Mutations at the interface of a nanobody with a Methylocella RlpA family protein

The surface covered by the binder consisted of short stretches of strand and their neighboring loops on the target, a septal ring lytic transglycosylase of the RlpA family from Methylocella sp. The binder was a 123-residue nanobody (VHH). All structures and binding outcomes were computational estimates, and none was measured.

Target sequence: MMSPASVVYADALAGITDEFAVTASYYSSGKVTANGEAFDPDGFTAASRTMPFGTRLALRNPATGRTVVVRVNDRGPFIKGRDLDLARGAAEALGMIEAGVVSLKVARADAPAGRKLAAK

Starting binder sequence: QVQLQESGGGLVQAGGSLRLTCALSERIGDRADLGWFRQPPGKEREFVASLLPEDGSTHYTDSVKGRFTISRDNAENTLYLQMNSLKTEDTAVYYCAARSYPGSSGRGSDHYWGQGTQVTVSS

Computed backbone of the complex, before any changes:
């Protein structure tokens, strides 16, 4: 295993190293996201106050064991302490619709070329 | 469907003040988050301030803390951003944003954005 610092790779998804926790909710309506894209409520996108647009995140819901990859294309949530707001499609795939607000494990998916994340 | 329309932008000298107004097309209710974002020239849209109507709590990005104040008028369905001691770095398009949700925070919420208003601070 090579150093994890240089890549987005399957080890970050397969293991728990370099994961951090976020508090996430989801949203299902709106017309245009903050980066100018048409909002797709069934897509695999996320809102973040601070992460650059285009950032890819591997999200794992410990309660369901499910994992998705999302792309940041929006801003919010507006309250400090809430970290991500997911398009409904990603939240549905994570099995978080009924819970509404969950703690997720996150790893970055935008590491240098030569590595891939596996989505389930 | 909520529509948001910003106004009150313009050209102002450094050290001056402006008050931005965001008219919402309908009442969002207590289960909402309201906020202001801005997009400086050549940069991505960034957070400025938020207000949670349920308890009145507010949050600000560090660079505006002590200079900007977010507030709202429930009777007129209006969100404000009072901007004092303006700096050239505050030059940006300012966007009003709203997120509403139906009971539990974050559960099935909706996001809405305005079209933006230009603020230009000259030295």

Residues were numbered sequentially along each chain, without an antibody scheme. Initially, binder D33, F37, S50 and L52 lay against the target loop bearing R75, F78 and I79. In CDR3, S109, D110 and H111 hydrogen-bonded to target Y26, S29 and D85, respectively, while framework residues covered target A34 and F53. Each design was made from the running best, at first the starting binder, and compared with it.

Design 1. With G to Y at position 35 and L to F at position 52, the binder was predicted to hold the target far less firmly. G35 in CDR1 had made no consistent contact, and L52 in CDR2 had rested on target I79. The mutant could not be placed reliably, so neither enlargement could be singled out.

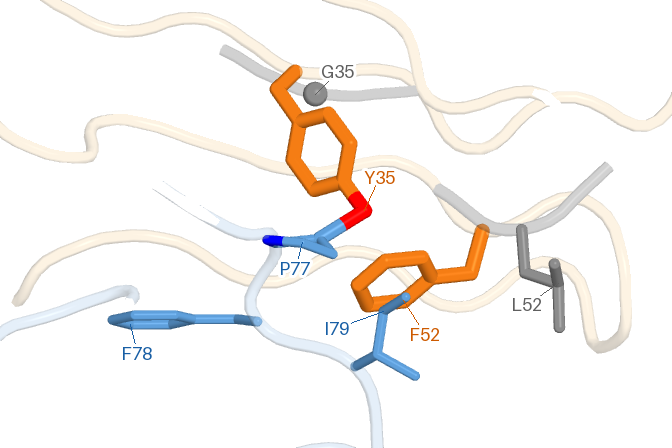
G to Y at position 35 and L to F at position 52 near target F78 and I79, with old side chains gray, new ones orange and target residues blue. The close-ups each come from a single predicted structure, whose polar contacts are dashed; only those that persist from model to model count as bonds in the text.

Design 2. For D to L at position 33 and H to L at position 111, predicted binding suffered greatly. Binder D33 had contacted target F78 and I79, and binder H111 had contacted target Y27 and D85. No dependable structure emerged to show what either leucine did.

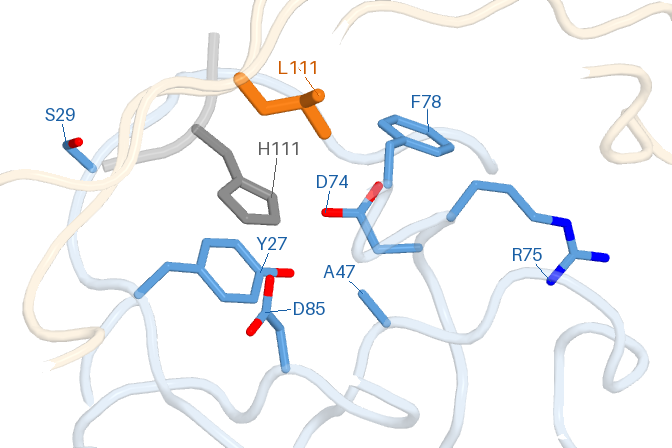
H to L at position 111, among target Y27, F78 and D85.

Design 3. Engineered into the running best, A to V at position 97 and R to S at position 99 greatly loosened modeled binding. Binder A97 had lacked a stable contact and R99 had only grazed target F78, so the old contacts did not explain the loss. The mutant's placement was uncertain.

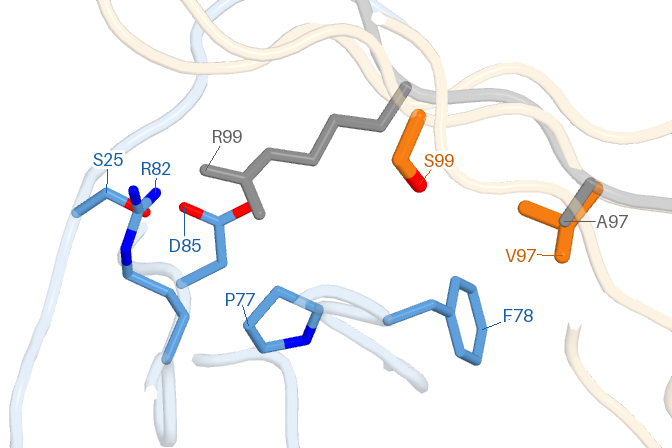
A to V at position 97 and R to S at position 99, near target F78 and D85.

Design 4. The model indicated that G to S at position 108 and H to I at position 111 severely weakened the interface. Binder G108 had brushed target Y26, and isoleucine could not reproduce the histidine's hydrogen bond to target D85. Without a credible bound structure, the cause remained open.

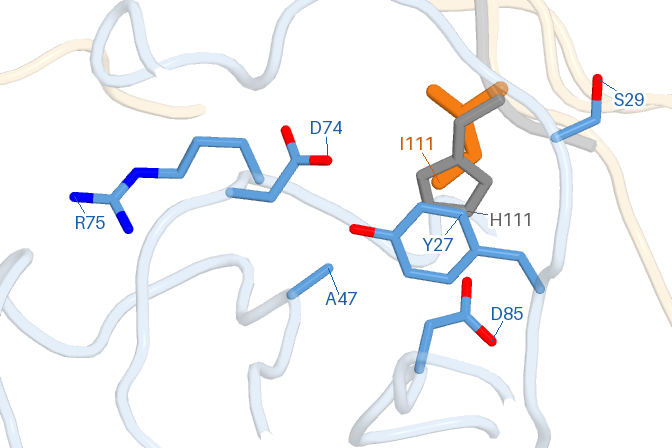
H to I at position 111, near target Y27 and D85.

Design 5. When S to A at position 105 and S to G at position 109 were introduced, the predicted complex was tighter. Binder position 105, previously without a stable partner, now lightly touched target I97 and E98. Binder G109 kept the backbone pairing with target Y26 and added one with S28. Binder G106 gained backbone hydrogen bonds to target Y26 and I97, as did binder R107 to target Y26, suggesting a closer fit of the CDR3 main chain. Both mutations were carried forward.

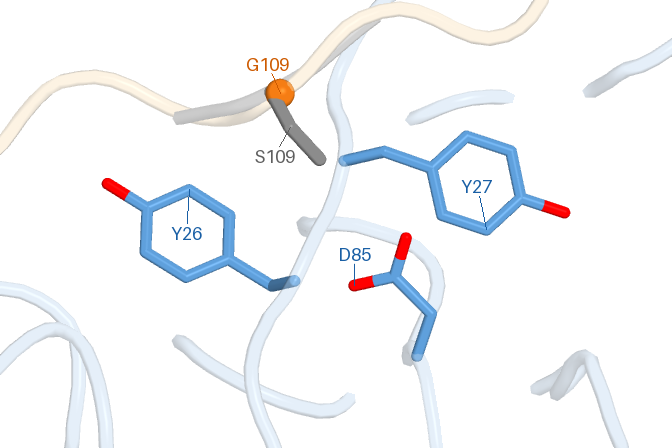
S to G at position 109, beside target Y26 and Y27.

Design 6. Modeling suggested that, upon R to G at position 107 and D to G at position 110, the binder gained affinity. These positions gave up hydrogen bonds to target Y26 and S29, respectively, and some contacts with target F78 and I79 disappeared. However, binder R99 now bonded to the target Y26 backbone, binder G109 paired with target S29, and binder E44 reached target P52. Glycine's flexibility may have let CDR3 settle along the target backbone. This design became the running best.

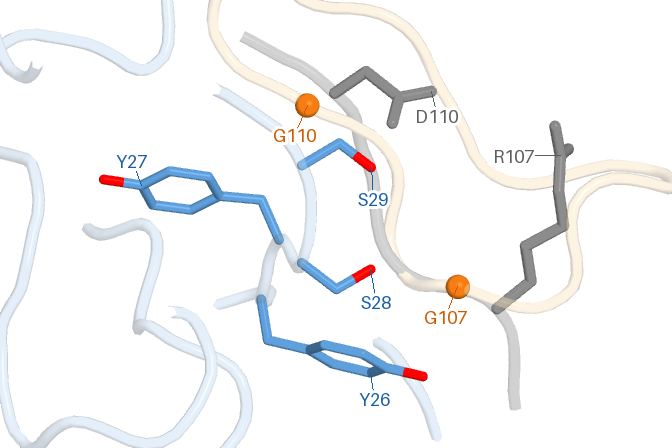
R to G at position 107 and D to G at position 110, along target Y26 through S29.

Design 7. With G to M at position 35 and L to I at position 52, the binder was expected to hold the target less firmly. Both new side chains pressed against target F78, but binder E44 lost its contacts with target P52, F53 and R75, including a salt bridge. Binder R31 also approached the like-charged target R82. These costs may have outweighed the added packing.

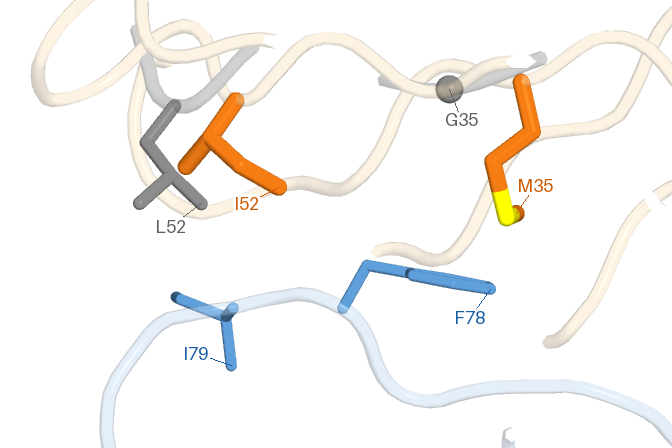
G to M at position 35 and L to I at position 52, beside target F78 and I79.

Design 8. In the case of G to H at position 110, computed binding suffered. The histidine lay against target S29 and hydrogen-bonded to it, where glycine had made only light contact. Neighboring binder H111 lost target R75 and G76, and binder Y112 lost target G30, suggesting that a side chain here disturbed the loop.

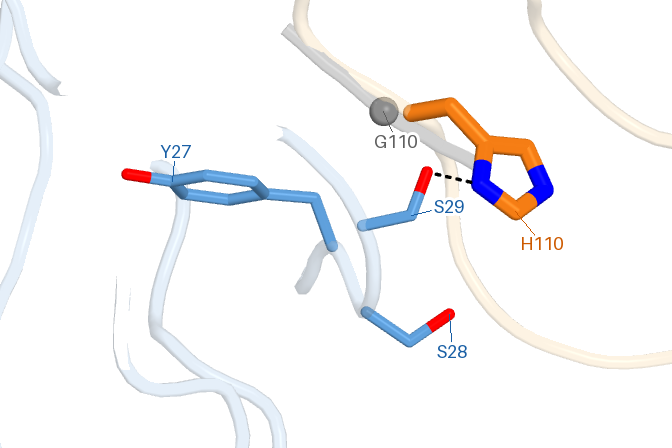
G to H at position 110, beside target Y27, S28 and S29.

Design 9. Built into the running best, the R to W mutation at position 99 sharply loosened predicted binding. The arginine had hydrogen-bonded to target S25 and Y26, leaned on F78 and formed a salt bridge with D85. Tryptophan contacted target R75, G76 and F78 but could not replace that charged network, which probably accounted for the loss.

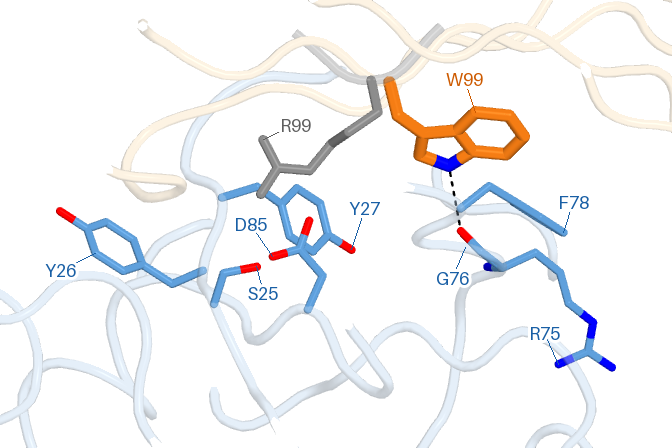
R to W at position 99, among target S25, Y26, F78 and D85.

Design 10. According to the model, S to Q at position 50 and G to L at position 107 greatly weakened the interface. Glutamine kept serine's packing and hydrogen bond with target F78, and leucine, like glycine, only skimmed target Y26 and S28. The contacts left this result unexplained.

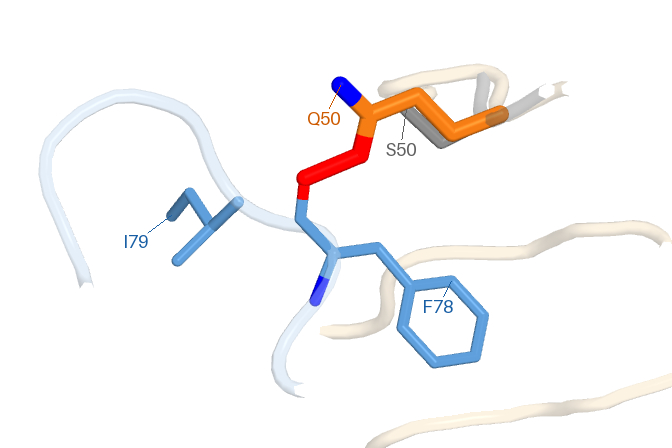
S to Q at position 50, beside target F78 and I79.

Design 11. When D to I at position 33 and G to S at position 107 were introduced, the modeled complex was weaker. Isoleucine extended the contact from target F78 to I79, and serine hydrogen-bonded to the backbones of target Y26 and G100. Perhaps offsetting these gains, binder S50 lost its bond to target F78, and binder L52 left target I79.

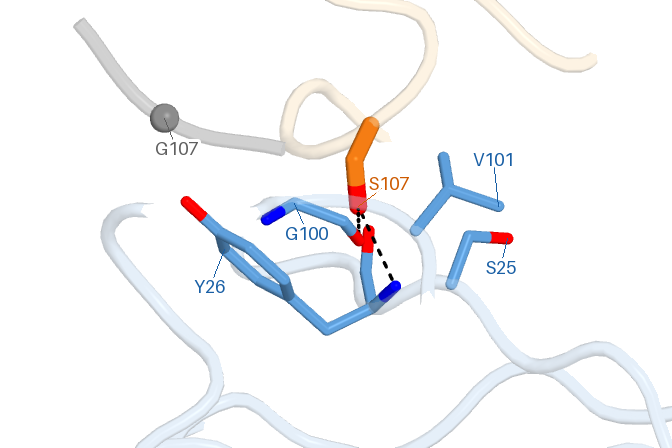
G to S at position 107 near target Y26 and G100, with the old binder superimposed on the new pose.

Design 12. Modeling suggested that, after H to V at position 111 and Y to Q at position 112, the binder lost much of its affinity. The histidine had engaged target Y27, S29, R75, G76 and D85, and the tyrosine had covered target G30. Both replacements made only glancing contacts, consistent with this end of CDR3 losing its hold.

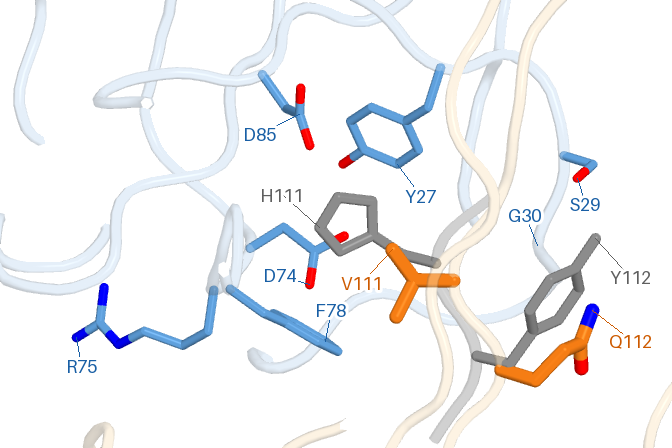
H to V at position 111 and Y to Q at position 112, near target Y27, S29 and G30.

Design 13. With G to L at position 110, the binder was predicted to grip the target much less firmly. Leucine rested on target S29, but binder G109 exchanged its backbone pairing with that residue for one with target Y26. Binder H111 again lost target R75 and G76. As in design 8, bulk here appeared to displace its neighbors.

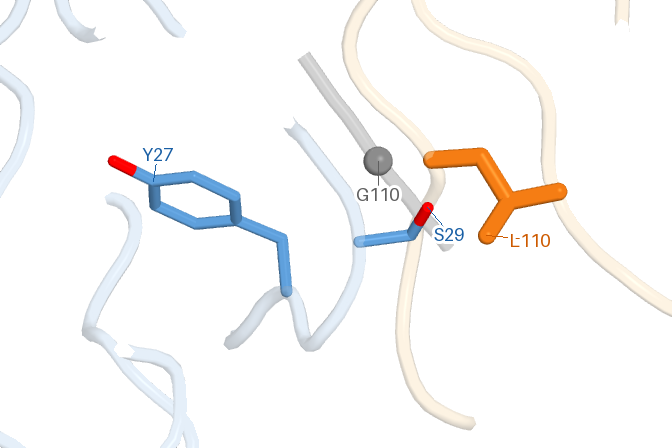
G to L at position 110, beside target Y27 and S29.

Design 14. As for A to M at position 98 and H to Q at position 111, predicted binding was essentially unaffected. Methionine, like alanine, scarcely reached target F78. Glutamine kept contacts with target Y27, S29 and R75 while trading G76 and D85 for D74 and F78, implying that the histidine's bond to target D85 was replaceable. Neither mutation was retained.

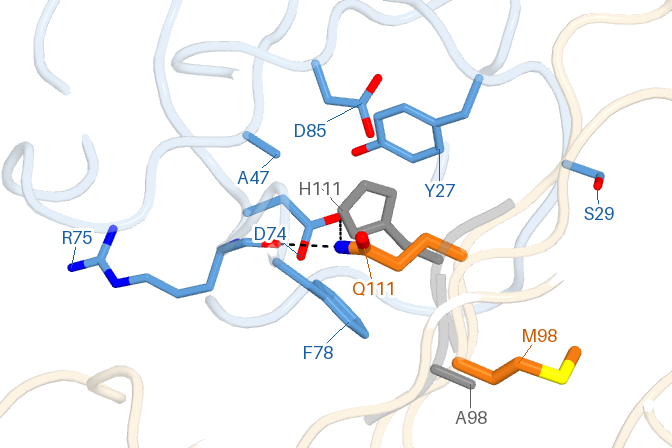
A to M at position 98 and H to Q at position 111, near target Y27, D74 and F78.

Design 15. Placed in the running best, L to D at position 52 and Y to W at position 101 roughly preserved modeled binding. Aspartate gave up leucine's contact with target I79, while tryptophan settled against target S25 where tyrosine had merely brushed target R82. The effects may have been small or may have canceled. The running best was unchanged.

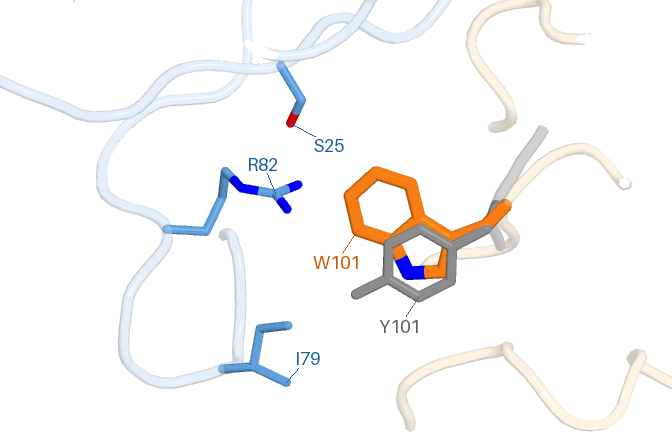
Y to W at position 101, near target S25, I79 and R82.

Design 16. The model indicated that G to D at position 110 and H to I at position 111 weakened the interface substantially. Aspartate recovered its original hydrogen bond to target S29, but binder positions 109 and 111 both lost their backbone pairing with it, and isoleucine retained only target Y27. The side-chain bond apparently could not make up for these losses.

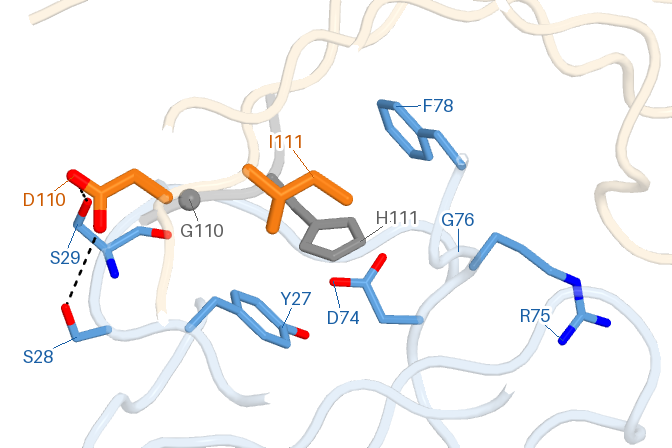
G to D at position 110 and H to I at position 111, near target Y27 and S29.

Design 17. When H to L at position 111 was introduced alone, the computed complex was tighter. Leucine gave up histidine's hydrogen bonds to target R75 and D85, kept the backbone pairing with S29, and nestled against Y27 and F78. These two aromatic rings plausibly suited a nonpolar partner. The loss in design 2 may therefore have reflected its second mutation or the earlier CDR3 sequence. The leucine was carried forward.

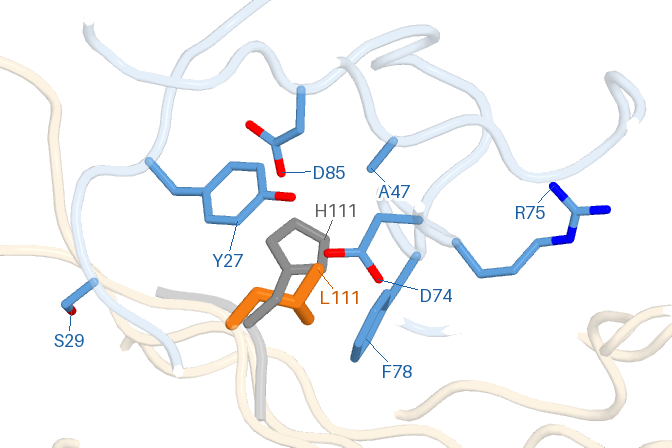
H to L at position 111, among target Y27, S29 and F78.

Design 18. Modeling suggested that, upon L to I at positions 34 and 111, the binder lost affinity. Binder position 34 remained in marginal contact with target F78. Binder I111 kept target Y27 and S29 but no longer reached F78. Branching next to the backbone may have fitted poorly, although the two mutations were not separated.

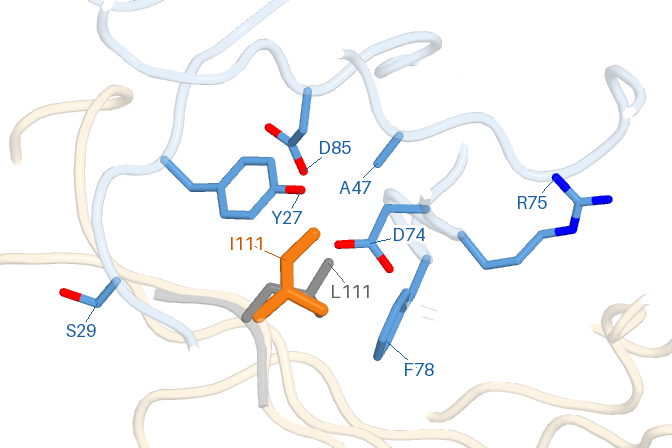
L to I at position 111, among target Y27, S29 and F78.

Design 17 was the best overall, with a confidently modeled interface and predicted binding far better than that of the starting binder. It carried S to A at position 105, R to G at position 107, S to G at position 109, D to G at position 110 and H to L at position 111.

Final binder sequence: QVQLQESGGGLVQAGGSLRLTCALSERIGDRADLGWFRQPPGKEREFVASLLPEDGSTHYTDSVKGRFTISRDNAENTLYLQMNSLKTEDTAVYYCAARSYPGSAGGGGGLYWGQGTQVTVSS

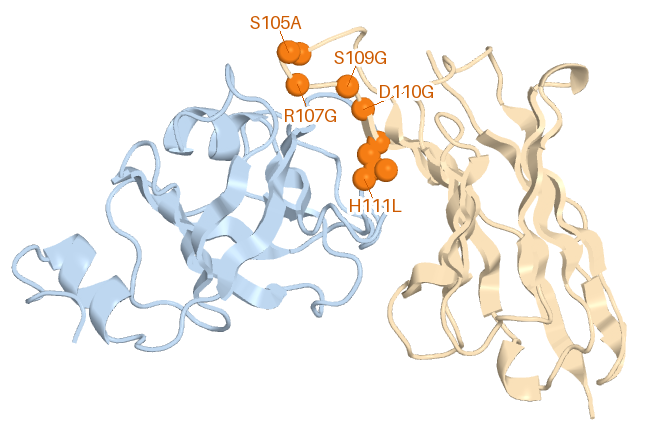
The final complex, with the target pale blue, the binder pale orange and side chains that differ from the start as orange spheres.

Overall, the predictions favored a glycine-rich CDR3 whose backbone paired with target S28 and S29 through binder positions 109 and 111. They favored glycine at 110, arginine at 99 to meet target Y26 and D85, and leucine at 111 against target Y27 and F78. Around this core, binder D33, F37, S50 and A97 surrounded target F78, while acidic E44 and aromatic W113 of the binder engaged target R75, although none of these was varied alone. The predictions disfavored bulk at binder position 110 and tryptophan at 99. Valine or isoleucine at 111 and large residues at 35 also fared poorly, though only ever in paired mutations. Added side-chain contacts generally brought no predicted benefit when existing hydrogen bonds or salt bridges were lost elsewhere in the interface.